# Interface edits in a minibinder against a VOC domain-containing protein

The target is a VOC domain-containing protein.

Target sequence: MSVTLEQIAVDCSDVLALATFWANVLETEVEAGSNEYAATVQRTAGGPAMMFLKVPEQPSGTKNRLHFDLASTDWAAEVDRLVSLGAKRHGEFTEYGVHWVTLTDPEGNVFDLAEAH

Starting binder sequence: SELLRRFRRFLERLARFIRANARELFPDLSEAEVEEHIRVIEAVAEKVRQGRYPSPLEIRKLLRIFGPAAPNPEMNRFDDELGKFIYELRKEQ

Co-folded model of the target and the binder:
Amino acid sequence: MSVTLEQIAVDCSDVLALATFWANVLETEVEAGSNEYAATVQRTAGGPAMMFLKVPEQPSGTKNRLHFDLASTDWAAEVDRLVSLGAKRHGEFTEYGVHWVTLTDPEGNVFDLAEAH
Amino acid sequence: SELLRRFRRFLERLARFIRANARELFPDLSEAEVEEHIRVIEAVAEKVRQGRYPSPLEIRKLLRIFGPAAPNPEMNRFDDELGKFIYELRKEQ
């Protein structure tokens, strides 16, 4: 048995708001038992669960050493949907045959949404 | 640390309360499911006794205990207290 990626933990300020955003993005649920200090977004077939943990420190302003790469075959509609959920657009790119938009979640965490074919 | 000792005592109180009130708290769970909740609490308490902090996965397992619980004022206080411990442990860690 190899290791599995069970969940990704994300430190944040507003646990339930951020968990709700990501649950809506990934079309899944915030797990029962979640509260304002810790919440889990249930995994989907496409990836691990996400756990959001309240911390006192503010974002440092430095670039993330890790970020998420999402993909969709319905890319343009999904960009619009993610923005309507509270993501902010920061640029659109095409390189090496890959087309994507860079976004931030409501707490400024950077992620990409790539066009899948 | 003092926070870890307080957290261990909290976990022990929670386990005792669940054992004493399991039928009322979890009418829809089997005995095995309730015992699994107790096992999770006790495993985390032992890790904390050894001076170790709970992992995010262990925190998730603890939070899951409160999802199926029937409404109960003491459980609400335990849930709130757990949330506060989670926050304080993250600050210290």

All structures, and all gains, losses and neutral effects described here, are computational estimates rather than measurements.

## Round 1: Tyr87Glu

For binding to the target, Tyr87Glu is predicted to be strongly detrimental. In the starting design, Tyr87 on binder helix 4 rests against target Tyr37, Lys54, Val55 and Pro56. With glutamate there, the binder cannot be placed reliably on the target. A likely reason is that this largely nonpolar patch suits a broad aromatic ring far better than a small charged group. The starting design remains the incumbent, the design on which the next edit is made.

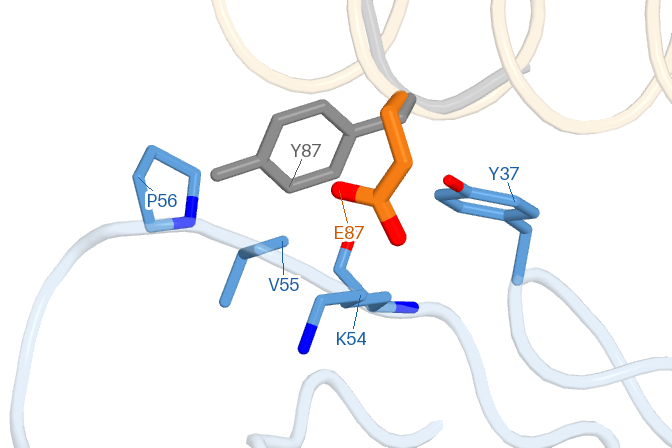
Tyr87Glu overlaid on the earlier design's pose, with the old side chain in gray, the new one in orange, and target Tyr37, Lys54, Val55 and Pro56 in blue. Throughout, dashed lines are the polar contacts of just the one model drawn; only those that persist from model to model count as bonds in the text.

## Round 2: Pro56Asn/Arg64Gln

With Pro56Asn/Arg64Gln in place, the binder is predicted to outbind the incumbent. Both positions lie on helix 3. Binder Pro56 sits against target Ala9 and Leu53, whereas asparagine only grazes these residues, along with target Gln7 and Met51. At binder position 64, glutamine stays against target Glu31 and replaces arginine's salt bridge with a hydrogen bond. Nearby, binder Leu57 loses its packing with target Glu6, as does binder Arg60 with target Met51.

These mostly lighter contacts do not explain the gain, and neither edit can be credited alone. Both are carried forward in the new incumbent.

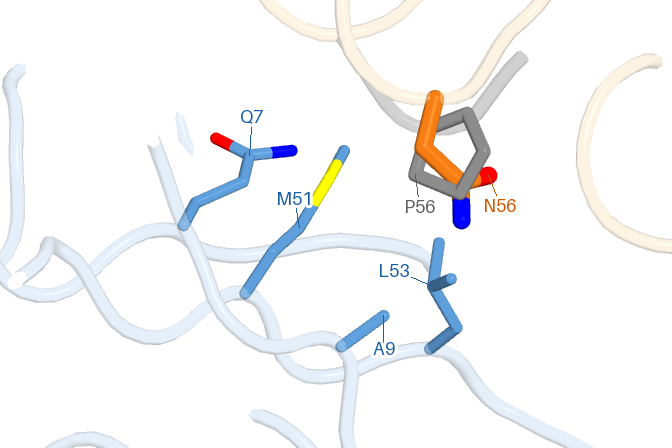
Pro56Asn on the binder, beside target Gln7, Ala9, Met51 and Leu53.

## Round 3: Ile59Val

Predicted binding to the target after Ile59Val is essentially unchanged. Ile59 on binder helix 3 lies against target Met51, and valine keeps that contact. Both side chains are hydrophobic and branched at the beta carbon, so the extra carbon of isoleucine seems to add little here. The incumbent keeps Ile59.

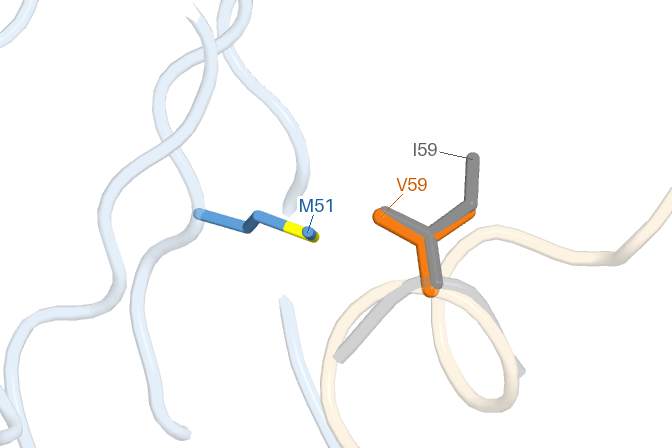
Ile59Val on the binder, next to target Met51.

## Round 4: Leu57Lys/Lys91Arg

For Leu57Lys/Lys91Arg, the computed binding verdict is unfavorable. Leu57 on binder helix 3 leans on target Gln7, while lysine finds no stable partner. On helix 4, Arg91 preserves the contact that Lys91 makes with target Pro56. Binder Asp80 also comes close to target Glu36, bringing like charges together. The lost leucine contact and this repulsion could each contribute, but the effects of the paired edits cannot be separated. Neither is retained.

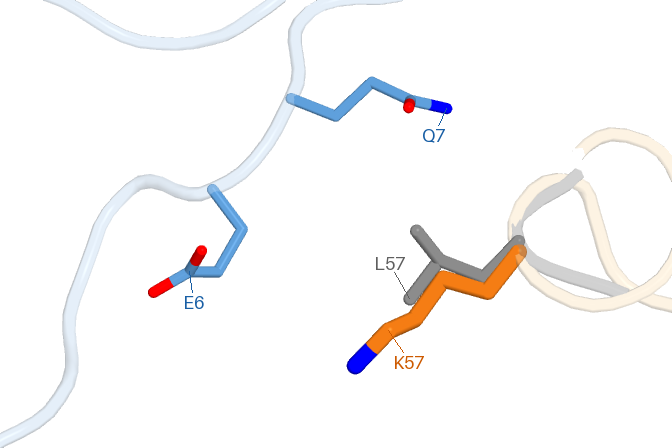
Leu57Lys on the binder, with target Glu6 and Gln7.

## Round 5: Gly83Asp/Lys84Ile

For modelled binding, Gly83Asp/Lys84Ile is highly detrimental. Gly83 on binder helix 4 only brushes target loop residues Asn35 and Tyr37. Aspartate presses against both and forms a hydrogen bond to Asn35, but binder Asp79 loses its own hydrogen bond to that residue. Ile84 also gives up the contact that binder Lys84 makes with target Tyr37, while binder Arg60 regains target Met51.

The new contacts at position 83 may come at the expense of a better arrangement around the loop, although the loss of Lys84 could matter as well. The incumbent stands.

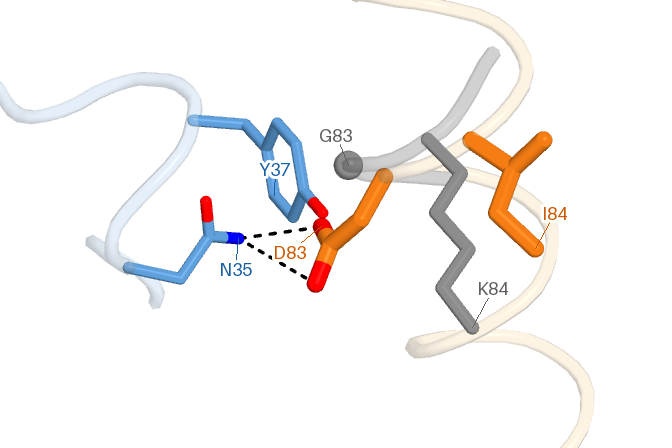
Gly83Asp/Lys84Ile on the binder, alongside target Asn35 and Tyr37.

## Round 6: Gly83Tyr

With Gly83Tyr in place, the binder is expected to underperform the incumbent by a wide margin. Glycine makes only glancing contact with target Asn35 and Tyr37, yet replacing it with tyrosine leaves no dependable model of the complex. Because this edit is made alone, it suggests that the target loop approaches helix 4 too closely to admit a large side chain. A residue with little contact may be useful for the room it leaves. Gly83 stays.

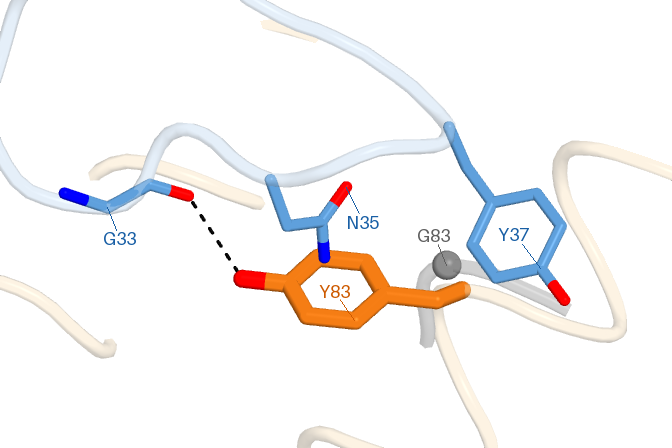
Gly83Tyr on the binder, near target Gly33, Asn35 and Tyr37.

## Round 7: Arg90Glu/Lys91Arg

Computed binding after Arg90Glu/Lys91Arg is sharply reduced. In the incumbent, Arg90 on helix 4 forms a salt bridge with target Asp11 and lies against target Leu53, while binder Lys91 meets target Pro56. The variant has no trustworthy bound arrangement. Charge reversal is a plausible cause, since glutamate would face the negative Asp11, and arginine at 91 keeps its contact in round 4. Neither edit is tested alone, however, and neither is carried forward.

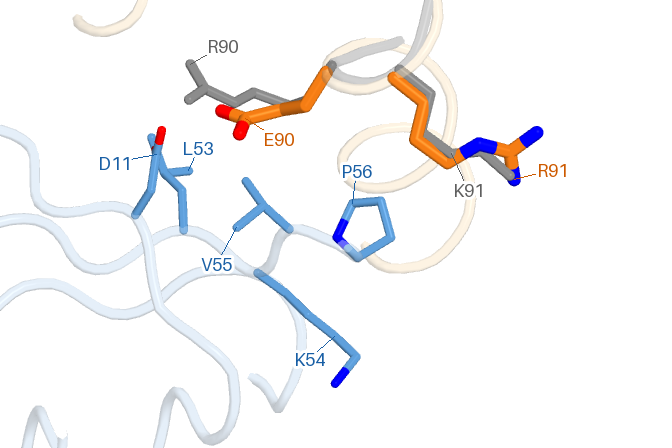
Arg90Glu/Lys91Arg overlaid on the earlier design's pose, with target Asp11, Leu53, Lys54, Val55 and Pro56.

## Round 8: Arg60Pro

The predicted binding verdict on Arg60Pro is strongly unfavorable. Arg60 on binder helix 3 forms a salt bridge with target Glu31, donates a hydrogen bond to target Gln7 and rests on target Thr40. With proline, the position of the binder becomes uncertain. Proline cannot supply these polar interactions, and it lacks the backbone amide hydrogen that helps hold a helix together, so lost contacts and helix distortion may both contribute. The incumbent keeps Arg60.

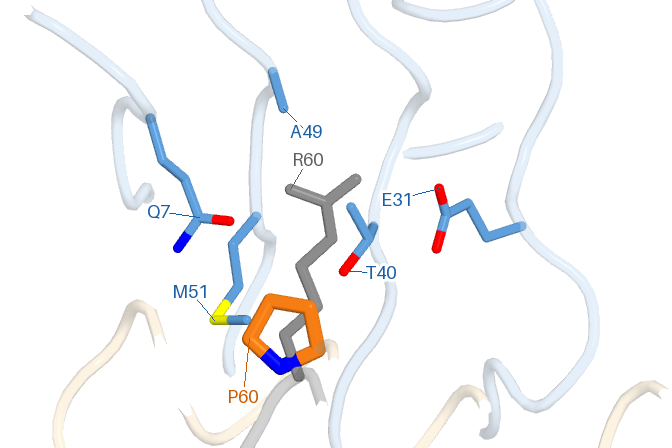
Arg60Pro on the binder, with target Gln7, Glu31, Thr40, Ala49 and Met51.

## Round 9: Asn56Leu/Lys91Leu

For binding to the target, Asn56Leu/Lys91Leu is predicted to be beneficial. Where binder Asn56 only skims the target's strands, leucine settles against target Met51 and Leu53. Binder Leu91 maintains the contact with target Pro56. Elsewhere, binder Leu57 recovers its contact with target Glu6, and binder Arg60 loses its hydrogen bond to target Gln7.

Each edit places a hydrophobic side chain against nonpolar target surface, which may account for the gain, though their shares are unknown. The variant becomes the incumbent and now carries Leu56, Gln64 and Leu91.

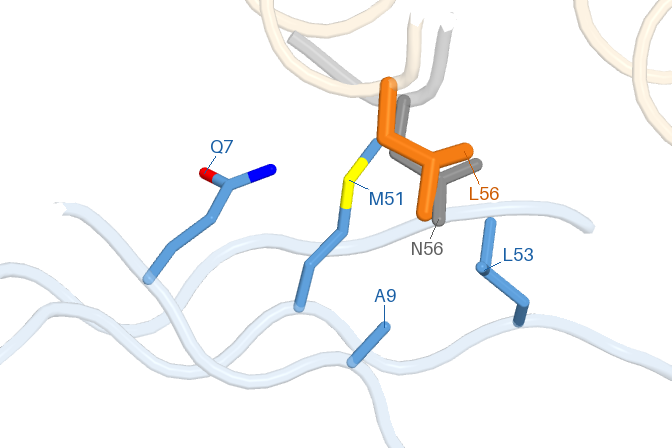
Asn56Leu on the binder, beside target Gln7, Ala9, Met51 and Leu53.

## Round 10: Leu56Pro/Gln64Glu

With Leu56Pro/Gln64Glu in place, the binder is predicted to fall far short of the incumbent. Returning binder position 56 to proline trades the packing against target Met51 and Leu53 for a backbone hydrogen bond with target Gln7. At binder position 64, the amide that bonds to target Glu31 becomes a negative charge close to it. Binder Arg60 regains its contacts with target Gln7 and Met51, but these apparently do not offset the lost packing and the charge repulsion. Both edits are discarded.

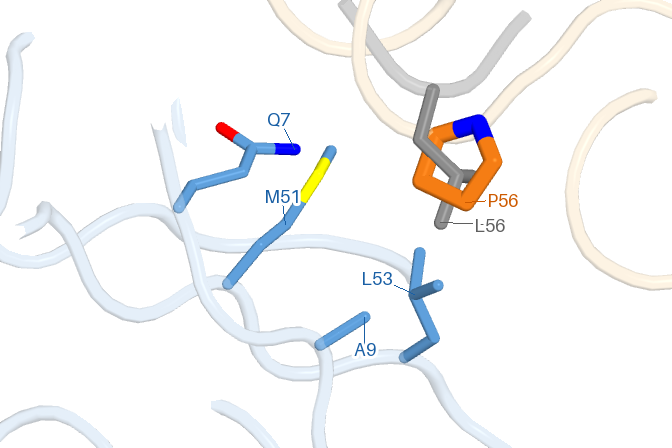
Leu56Pro on the binder, with target Gln7, Ala9, Met51 and Leu53.

## Round 11: Leu57Ser/Gly83Leu

Modelled binding after Leu57Ser/Gly83Leu is greatly reduced. In the incumbent, Leu57 lies against target Glu6 and Gln7, and Gly83 sits lightly by target Asn35 and Tyr37. The variant yields no reliable complex from which to read new contacts. Serine is probably too short to replace leucine's packing, and leucine at 83 may crowd the loop, as inferred for tyrosine in round 6. The incumbent is unchanged.

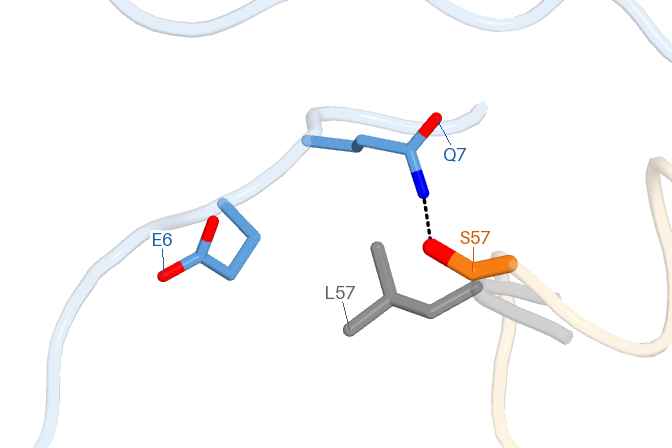
Leu57Ser on the binder, next to target Glu6 and Gln7.

## Round 12: Leu57Tyr/Leu63Gln

For Leu57Tyr/Leu63Gln, the predicted binding verdict is unfavorable. Binder Tyr57 only grazes target Gln7, where leucine rests on both Glu6 and Gln7. Leu63, also on helix 3, lies loosely by target Ala32, Gly33, Asn35, Ala38 and Met51. Glutamine engages more closely, contacting Ala38 and forming hydrogen bonds to the backbone of Gly33 and Ala38.

Binder Arg60 also regains its bond to target Gln7, but binder Leu56 loses target Met51, and binder Asp79 loses its hydrogen bonding to target Asn35. The added hydrogen bonds appear not to repay the losses across the interface. Neither edit is kept.

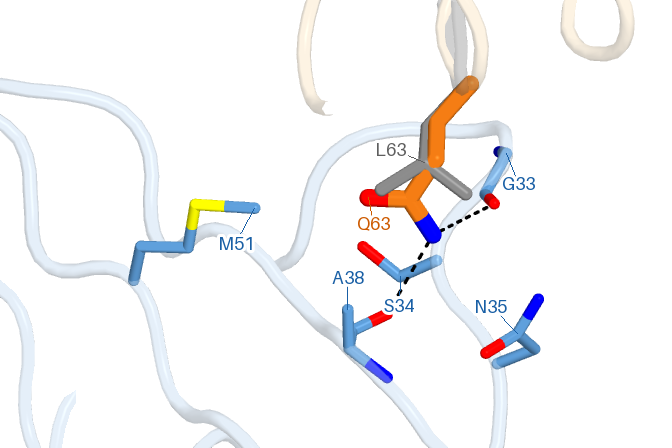
Leu63Gln on the binder, among target Gly33, Ser34, Asn35, Ala38 and Met51.

## Round 13: Gln64Glu

For computed binding, Gln64Glu alone is detrimental. Glutamate has nearly the shape of glutamine, but it cannot donate the hydrogen bond to target Glu31 and presumably repels that residue. Binder Leu56 and Leu57 also lose their packing with target Met51 and Glu6, respectively, while binder Arg60 again bonds to target Gln7.

The penalty is smaller than in round 10, which starts from the same incumbent, suggesting that Leu56Pro adds a cost of its own there. Gln64 is retained.

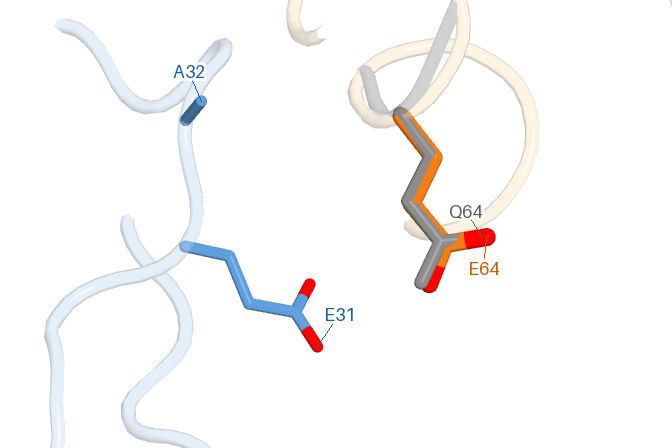
Gln64Glu on the binder, beside target Glu31 and Ala32.

## Round 14: Leu63Asn/Gly83Trp

With Leu63Asn/Gly83Trp in place, the design is expected to bind much less well than the incumbent. Binder Leu63 and Gly83 both make light contact around target Asn35, and after the edits no bound position can be assigned with confidence. Tryptophan would fit the pattern of crowding at position 83, although a shorter, polar residue at 63 may also carry a cost. The incumbent keeps both of its residues.

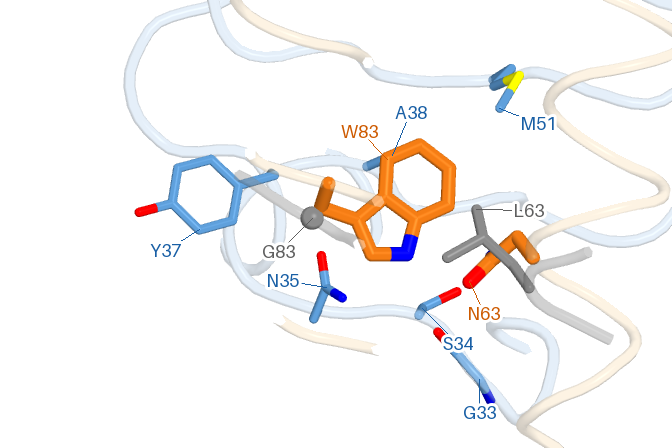
Leu63Asn/Gly83Trp on the binder, with target Gly33, Ser34, Asn35, Tyr37, Ala38 and Met51.

## Round 15: Asp79Asn

Predicted binding to the target after Asp79Asn is improved. Asp79 on binder helix 4 makes both backbone and side-chain hydrogen bonds with target Asn35. Asparagine keeps the backbone bond and exchanges the other for one to the backbone of target Gly33. Binder Leu57 loses its contact with target Glu6.

Unlike a carboxylate, an amide can donate a hydrogen bond to a backbone carbonyl. Removing a negative charge near a stretch that includes target Glu31 and Glu36 may also help. Asn79 joins the incumbent.

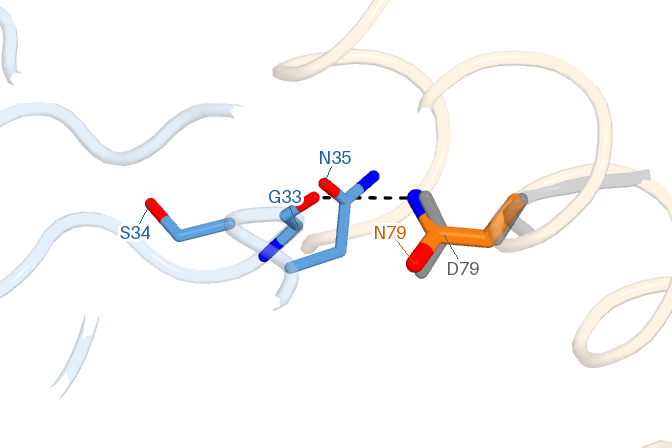
Asp79Asn on the binder, alongside target Gly33, Ser34 and Asn35.

## Round 16: Leu57Met/Tyr87Phe

The computed binding verdict on Leu57Met/Tyr87Phe is neutral. Binder Met57 meets target Gln7 as leucine does, and binder Phe87 preserves the contacts with target Tyr37, Lys54, Val55 and Pro56. Unless the edits offset each other, this implies that the ring at 87 matters more than its hydroxyl and that position 57 accepts another flexible hydrophobic residue. The incumbent retains Leu57 and Tyr87.

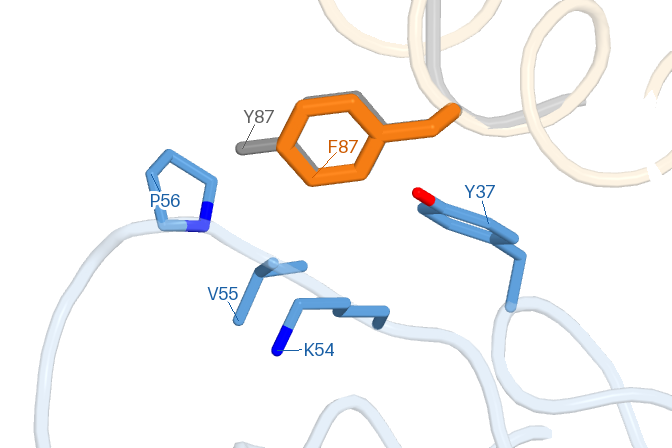
Tyr87Phe on the binder, with target Tyr37, Lys54, Val55 and Pro56.

## Round 17: Phe66Ile/Tyr87Ile

For binding to the target, Phe66Ile/Tyr87Ile is predicted to be severely detrimental. Phe66 on binder helix 3 just reaches target Gly33, and isoleucine there makes no lasting contact. Binder Ile87 still touches target Tyr37 but no longer spans Lys54, Val55 and Pro56. The losses extend further: binder Ile59 leaves target Met51, binder Leu63 loses its packing with target Ala38, and binder Asn79 no longer bonds to target Gly33.

Loss of the ring at 87 is a plausible cause given rounds 1 and 16, but Phe66 may also help support the interface. Neither edit is adopted.

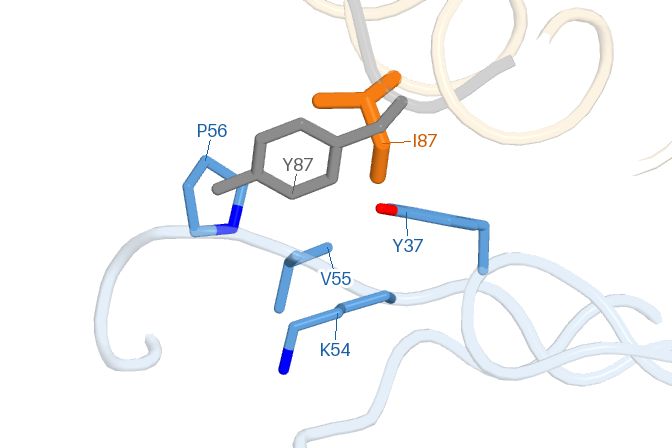
Tyr87Ile on the binder, beside target Tyr37, Lys54, Val55 and Pro56.

## Final design: Pro56Leu/Arg64Gln/Asp79Asn/Lys91Leu

The best design overall is the incumbent from round 15, which is predicted to bind far better than the starting design and has a confidently modelled interface.

Final binder sequence: SELLRRFRRFLERLARFIRANARELFPDLSEAEVEEHIRVIEAVAEKVRQGRYPSLLEIRKLLQIFGPAAPNPEMNRFNDELGKFIYELRLEQ

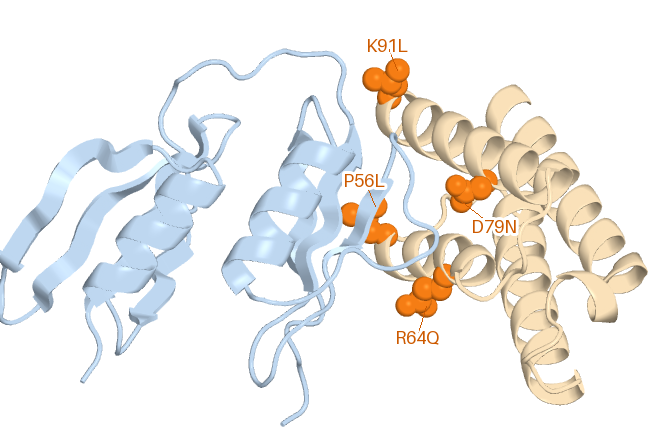
The whole final complex, with the target in pale blue, the binder in pale orange and the side chains that differ from the start as orange spheres.

## What the target wants from a binder

On binder helix 3, the predictions favor hydrophobic side chains against the target's strands: leucine at 56 by Leu53, leucine or methionine at 57 by Gln7, isoleucine or valine at 59 by Met51, and leucine at 63 by Ala38. Target Glu31 is best met by arginine at 60 and neutral glutamine at 64.

On helix 4, they favor asparagine at 79 for hydrogen bonding to target Gly33 and Asn35, and glycine at 83, probably to leave room for the loop. Position 87 calls for an aromatic ring that spans target Tyr37 and Lys54 to Pro56. Lysine at 84 against target Tyr37, arginine at 90 paired with target Asp11, and leucine at 91 against target Pro56 complete this face. The preferences at binder positions 56, 57, 63, 84, 90 and 91 rest on paired edits and are less certain.

The predictions disfavor glutamate at binder positions 64 and 87 and probably 90, proline at 60, and bulk at 83. They also give little reason to pursue extra hydrogen bonds at the expense of existing packing or the contacts with the target loop.